# Fitting an antibody to an ArsR-type helix-turn-helix protein

A surface that mixes charged, polar and greasy side chains poses a chemical problem: a binder must cover the hydrophobic parts without leaving buried polar groups unpartnered. Here that surface belongs to an HTH arsR-type domain-containing protein from Candidatus Bathyarchaeota, and the binder is an antibody Fv. All structures and binding outcomes below come from computation, and none is measured.

Target: MTLQTSQQKMCFALNNPIRCWIIELLKSNSALSSHDLSNLLHISLGKCHYHLDNLTDLVKQDHENRYFLSKEGLKAFHLLVQT

Starting design: VH: DVQLQESGPSLVKPSQTLSLTCSVTGDFKPYDFFSWIRKFPGNRLEYMGYVDSLDFPLYNPSLKSRISITRDTSKNQYYLDLNSVTTEDTATYYCANSGQGYWGQGTLVTVSA VL: DIVLTQSPATLSVTPGNSVSLSCRASQSIGNLLHWYQQKSHESPRLLIKYASRLESGIPSRFSGSGSGTDFTLSINSVETEDFGMYFCQQSIRLPYTFGGGTKLEIK

Folding the sequences together gives this model.
Amino acid sequence: MTLQTSQQKMCFALNNPIRCWIIELLKSNSALSSHDLSNLLHISLGKCHYHLDNLTDLVKQDHENRYFLSKEGLKAFHLLVQT
Amino acid sequence: DVQLQESGPSLVKPSQTLSLTCSVTGDFKPYDFFSWIRKFPGNRLEYMGYVDSLDFPLYNPSLKSRISITRDTSKNQYYLDLNSVTTEDTATYYCANSGQGYWGQGTLVTVSA
Amino acid sequence: DIVLTQSPATLSVTPGNSVSLSCRASQSIGNLLHWYQQKSHESPRLLIKYASRLESGIPSRFSGSGSGTDFTLSINSVETEDFGMYFCQQSIRLPYTFGGGTKLEIK
């Protein structure tokens, strides 16, 4: 099995509380830098980038290197708040 | 720059539906969303909710049974419907953009028999 | 819901003096606290994002500080155009609650 489905990738991303928090923070606060995120999450910048790398399809960067939700990231957020 | 303008009736009778429109113009980011906020007499502000670019609504739980927020992207308009209003819904209603702090001028809606 | 408590409710000041306005959150909100000014018959105006980031076009006499639960808006040398209401708002989770406001008025 060499290619994972979009659903499998989203399940992997959301099966970690830090990545779920990143999704929620980026929804409520438009665009945030990795420094903003690491400070809000109380984790190192390196650990923050590790989690952002595991969100590659769910987050994008603007021309000022601030992260925001892609369309798939917005779908992921809706799954997190689905109730 | 983003400009927002609320429009709709200024007087609504109890038990009816309050319906307002927010018209948005200018340059906004693809991740912007537009929220409804109201200010009661006595200067208390209440965040009401928004609808996102996938038409998923996110509402203040206190209003969830009565509120509907929708949009028309071809007109850049956002709509608030608040059902079954009472005099306690008398407030100035604002729309606002999320990440940039732009607010409309607000519209006072009075709920009175 | 996260409760934001602003104090004092009213602050009387002579122009030229400096003031500090307090906002306290019922639980930690990191730096996701924003300050607004609202003058009579006007809409709210964003002054400060993320506790301390001064918005473009806002005079440098305004500054913000704090993180976690305790936040302060400072106005150095208050000017006559600064009188009005000041609100804090959190954006960490829905509903994005506001403080009850501080009225800044002329002494």

The prefixes H: and L: mark heavy- and light-chain residues, numbered sequentially along each chain. Unprefixed residues belong to the target.

At the start, H:D52 forms a salt bridge with K27, while H:L54, H:F56 and H:L58 lie along the helix running from K71 to V81. H:Y31 covers S30, A31 and F68, and L:S91 hydrogen-bonds to N29. Each round modifies the running best, initially this design.

## Round 1

L:I92->L changes a CDR-L3 residue that only grazes L25 and S28. Engineered into the running best, the substitution is predicted to tighten binding, and it is carried forward.

Leucine grazes the same residues, while H:L58 loses its packing against F77. These contacts do not explain the gain.

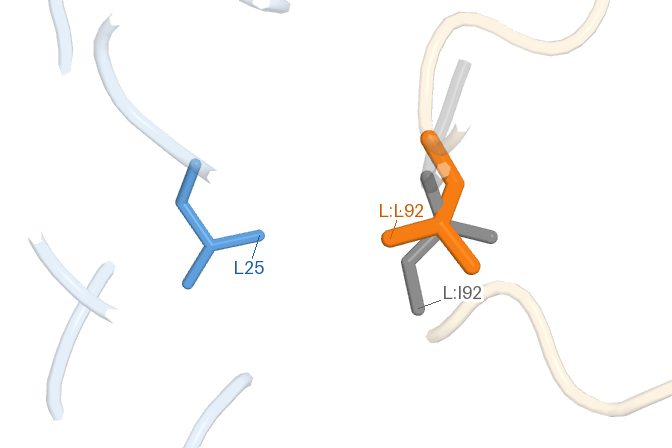
L:I92->L beside L25, with the old side chain gray, the new one orange and target residues blue. Here and below, any dashes link polar atoms that lie close in one sampled model; only those that persist from model to model count as bonds in the text.

## Round 2

L:L94->S replaces a CDR-L3 leucine that has no stable target contact. Our model suggests that it does not affect recognition, so the running best stands.

Serine also stays clear of the target, which probably makes the change in polarity unimportant.

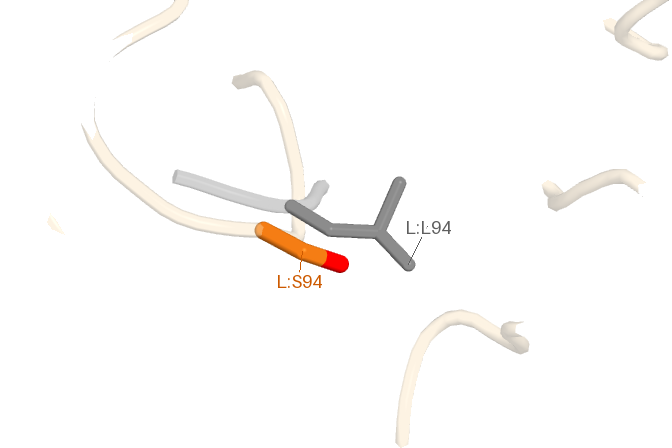
L:L94->S, with no target residue near enough to draw.

## Round 3

L:S91->Y alters a CDR-L3 serine that hydrogen-bonds to N29 through both backbone and side chain. The substitution weakens predicted binding and is discarded.

Tyrosine keeps the backbone bond but trades the side-chain bond for packing. The amide of N29 seems better served by a small, nearby hydroxyl than by a ring.

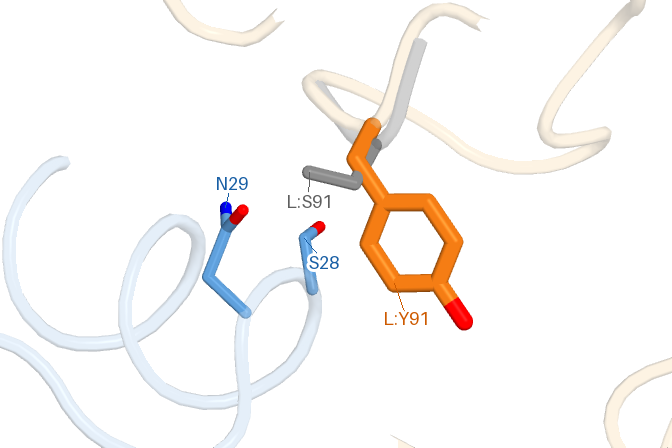
L:S91->Y beside S28 and N29.

## Round 4

H:Y31->L, H:S53->T, H:L54->F and L:I29->G arrive together. H:Y31 packs against S30, A31 and F68, and H:L54 against K71, L74 and K75. H:S53 brushes K71 and L74, and L:I29 brushes L40. Here the takeaway is that predicted binding deteriorates sharply, and the set is rejected.

The model cannot place this variant reliably, so its contacts are unknown and no single substitution can be blamed.

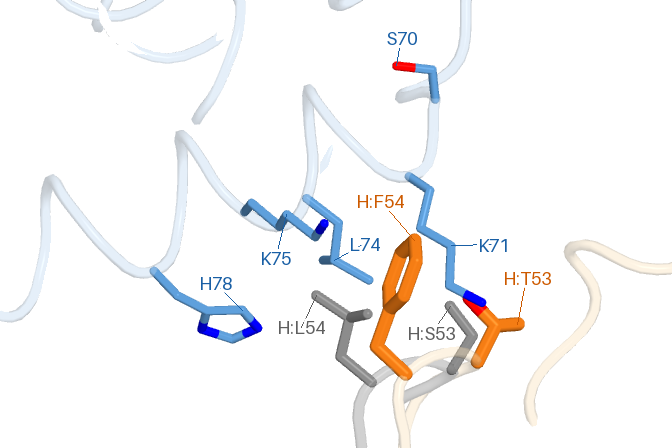
H:L54->F and H:S53->T, laid onto the earlier pose near K71, L74, K75 and H78.

## Round 5

L:S91->T returns to the serine that hydrogen-bonds to N29. When it is applied, modelled binding should persist unchanged, and serine stays.

Threonine keeps both the backbone and side-chain bonds. Together with the tyrosine result, this suggests that a short hydroxyl side chain suits the position, with room for an extra methyl group.

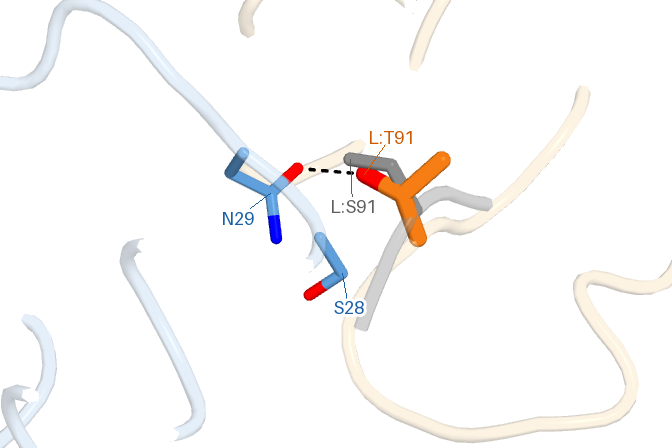
L:S91->T beside S28 and N29.

## Round 6

H:G99->H adds a side chain to a CDR-H3 position that makes no lasting target contact. In this binder, it does not alter predicted binding and is not kept.

Histidine only skims S30, probably burying too little surface to matter.

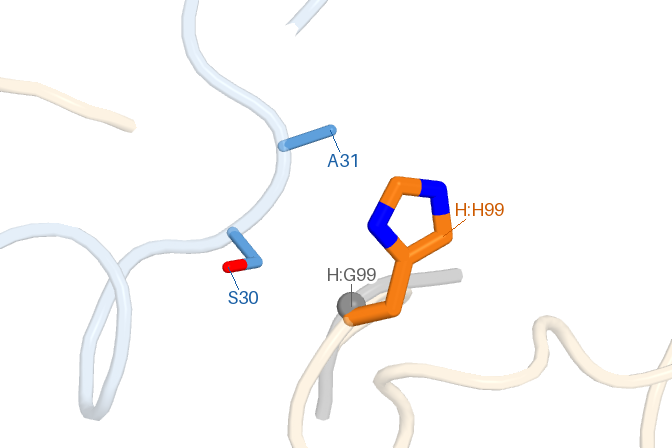
H:G99->H near S30 and A31.

## Round 7

H:G99->Q puts a flexible amide in place of the same noncontacting glycine. Introduced into the running best, it is expected to preserve binding, and glycine stays.

Glutamine skims S30 and A31. The position appears to have space, but neither polar side chain finds a firm partner.

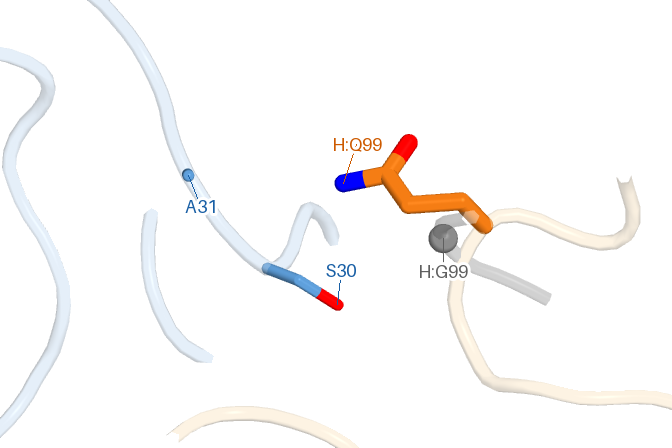
H:G99->Q near S30 and A31.

## Round 8

H:P30->Y replaces a CDR-H1 proline that does not engage the target. Our model suggests that it greatly enhances recognition, and the variant becomes the running best.

Tyrosine packs against F68, L69, S70, K71 and L74, where a strand turns into a helix, and hydrogen-bonds to the L69 backbone. The gain probably comes from doing both jobs: the ring covers nonpolar surface while the hydroxyl satisfies a main-chain polar group.

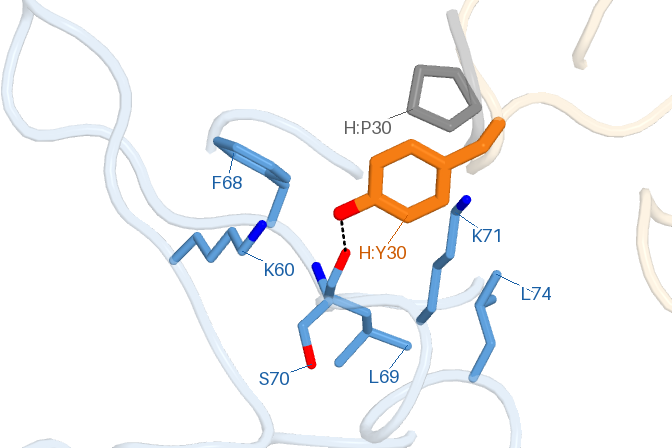
H:P30->Y near F68, L69, S70, K71 and L74, with the old binder laid onto the new pose.

## Round 9

L:G30->I enlarges a CDR-L1 glycine that lightly touches L40. The substitution greatly weakens predicted binding and is set aside.

Isoleucine packs against W21, but hydrogen bonds from L:N31 to D36 and from L:R53 to the A31 backbone disappear. With these neighbors, the added bulk may shift the light chain away from its polar partners.

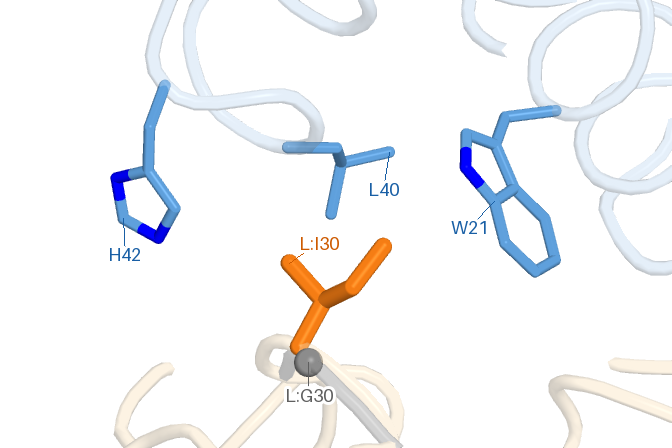
L:G30->I near W21, L40 and H42, with the old binder laid onto the new pose.

## Round 10

L:L94->S is tested again, now alongside H:Y30, and the leucine still lacks a stable contact. The takeaway is that computed binding holds steady, so the running best is unchanged.

Serine again finds no partner. Packing on F77 passes from H:L58 to H:F56, with no evident net effect.

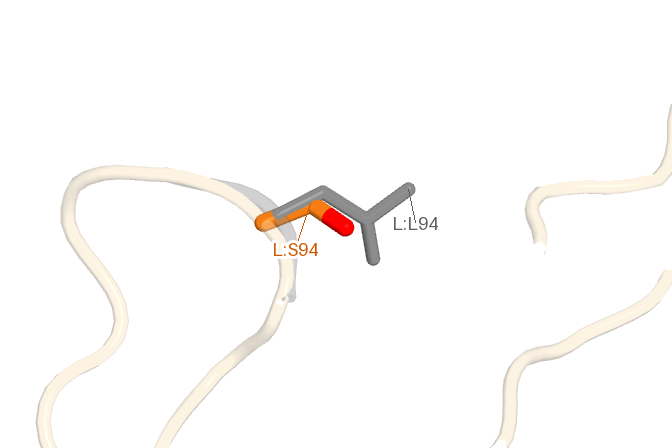
L:L94->S, with no target residue within drawing range.

## Round 11

H:Y30->E, H:F33->T, H:F56->E and H:L58->N make the heavy chain more polar. H:Y30 occupies the patch from F68 to L74, H:F33 grazes K27 and S28, H:F56 packs against H78 and V81, and H:L58 against F77. When these are applied, modelled binding should weaken, and they are dropped.

H:E30 forms a salt bridge with K60 but keeps only F68 from the old patch. H:T33 loses contact, H:E56 gives up V81, and H:N58 hydrogen-bonds to K27. The new polar contacts probably cannot repay the lost packing, though the individual effects are inseparable.

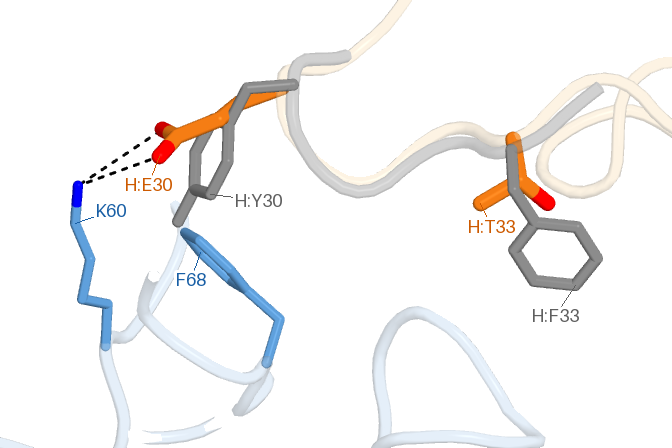
H:Y30->E and H:F33->T with K60 and F68, the old binder laid onto the new pose.

## Round 12

H:D52->G, H:L58->I, L:I29->T and L:L92->V are combined. H:D52 pairs with K27 and hydrogen-bonds to H78, H:L58 packs against F77, and L:I29 and L:L92 graze L40 and L25, respectively. In this binder, the set greatly reduces predicted binding and is not retained.

H:G52 and L:V92 make no stable contact, H:I58 moves to V81, and L:T29 still grazes L40. H:D55 takes over the salt bridge with K27. Losing the aspartate that links two target helices is a plausible cause, but it is not tested alone.

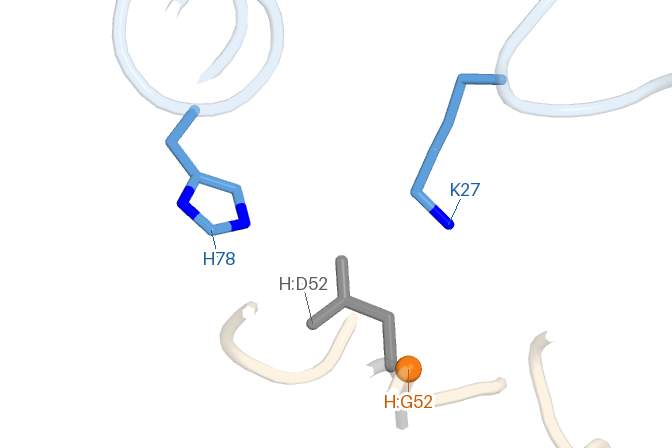
H:D52->G beside K27 and H78.

## Round 13

The substitutions are H:Y30->K, L:H34->Q, L:Y50->R and L:Y96->H. H:Y30 covers the F68 patch, and L:H34 brushes N29. L:Y50 packs against N29 and L32 and hydrogen-bonds to the S30 backbone, while L:Y96 packs against and hydrogen-bonds to S28. Built into the running best, the set is predicted to loosen binding and is discarded.

The pose shifts. H:K30 pairs with D62 and L:R50 with D36, L:H96 hydrogen-bonds to S28, and L:Q34 makes no contact. As in round 11, new salt bridges seem not to offset lost aromatic packing.

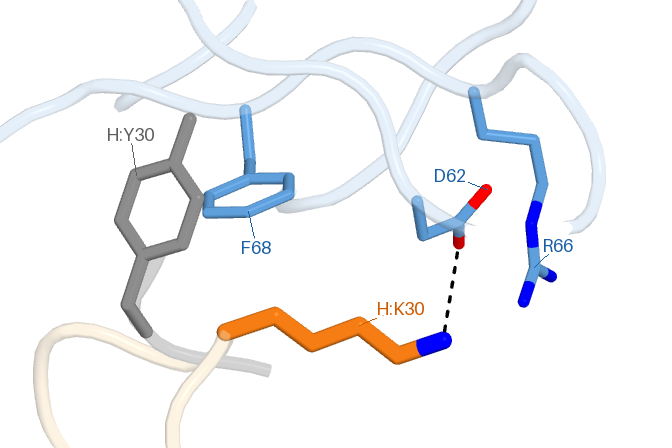
H:Y30->K near D62, R66 and F68, with the old binder laid onto the new pose.

## Round 14

H:F33->W, H:F56->Y, L:N31->S and L:Y50->W are made together. H:F33 grazes K27 and S28, H:F56 packs against H78 and V81, L:N31 hydrogen-bonds to D36, and L:Y50 contacts N29, S30 and L32. Our model suggests that the set severely hinders recognition, so it is rejected.

No trustworthy pose emerges. Larger rings may crowd the interface, but there are no contacts to confirm this.

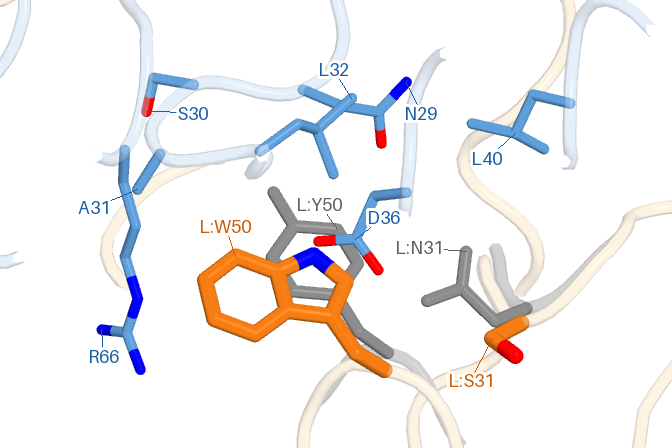
L:Y50->W and L:N31->S, laid onto the earlier pose near N29, S30, L32 and D36.

## Round 15

L:G30->I, L:Y50->D, L:L94->S and L:P95->L reshape the light chain. L:G30 grazes L40, L:Y50 contacts N29, S30 and L32, and neither L:L94 nor L:P95 engages the target. The combination strengthens predicted binding, and all of it enters the running best.

L:I30 now packs against L40, rather than W21 as in round 9, and L:S94 reaches S28. L:D50 and L:L95 make no stable contact. The backbones of L:S91 and L:L92 gain hydrogen bonds to S28, and L:L92 packs against W21.

Alone, L:G30->I is harmful and L:L94->S neutral in the predictions, so context matters. Removing the tyrosine or proline may let the light chain settle differently, but no substitution can claim the credit.

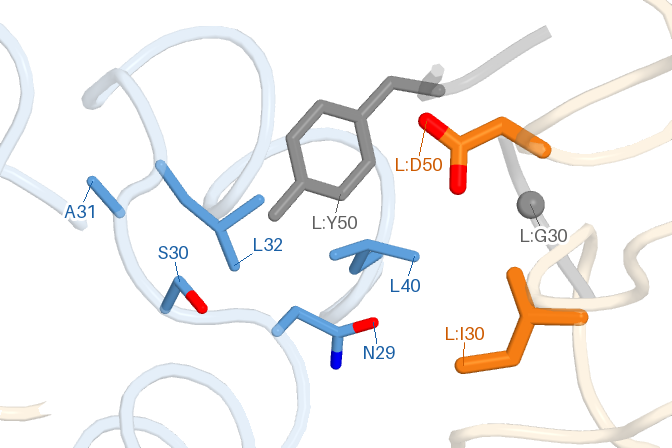
L:Y50->D and L:G30->I near N29, S30, L32 and L40.

## Round 16

H:Y31->M replaces the CDR-H1 ring that packs against S30 and F68. The takeaway is that predicted binding deteriorates steeply, and tyrosine stays.

Methionine moves onto S70, K71 and L74, while H:Y30 loses its packing against L69 and S70 and its hydrogen bond to the L69 backbone. H:K29 gains a salt bridge with E64 but approaches the like-charged R66. H:Y31 therefore seems to help hold its neighbor in place.

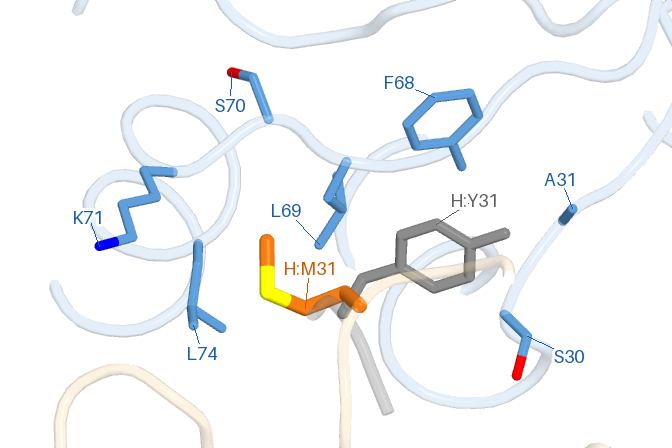
H:Y31->M near S30, F68, S70, K71 and L74.

## What the target wants from a binder

The best design overall comes from round 15 and carries H:P30->Y, L:G30->I, L:Y50->D, L:I92->L, L:L94->S and L:P95->L. It is predicted to bind far better than the start, with a confidently modelled interface.

Final design: VH: DVQLQESGPSLVKPSQTLSLTCSVTGDFKYYDFFSWIRKFPGNRLEYMGYVDSLDFPLYNPSLKSRISITRDTSKNQYYLDLNSVTTEDTATYYCANSGQGYWGQGTLVTVSA VL: DIVLTQSPATLSVTPGNSVSLSCRASQSIINLLHWYQQKSHESPRLLIKDASRLESGIPSRFSGSGSGTDFTLSINSVETEDFGMYFCQQSLRSLYTFGGGTKLEIK

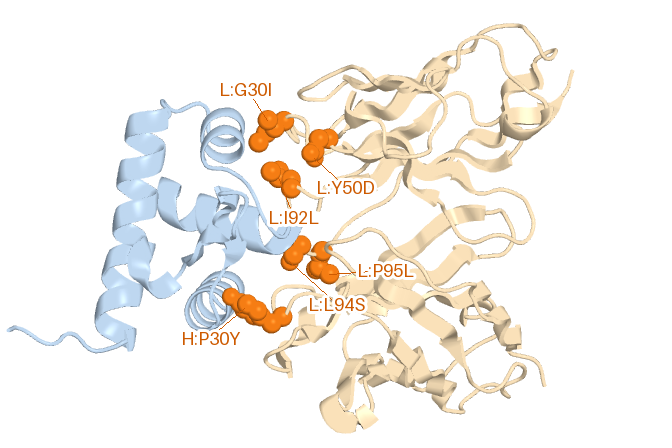
The final complex, with the target pale blue, the binder pale orange and side chains that differ from the start as orange spheres.

The predictions most clearly favor tyrosines at H:30 and H:31, the first covering the patch from F68 to L74 and bonding to the L69 backbone, the second resting on S30 and F68. With less direct evidence, they favor an aspartate at H:52 between K27 and H78, and hydrophobic side chains at H:54 and H:56 along the helix from L74 to Q82.

On the light chain, they favor a small hydroxyl at L:91 for N29, leucine at L:92, and CDR-L3 backbone bonds to S28. L:R93 pairs with E24 in the final model, though it is never varied. Isoleucine at L:30 suits L40 only together with its accompanying substitutions.

The predictions argue against a bulky ring at L:91, methionine at H:31, and sets of substitutions that trade the packing of H:Y30 for salt bridges.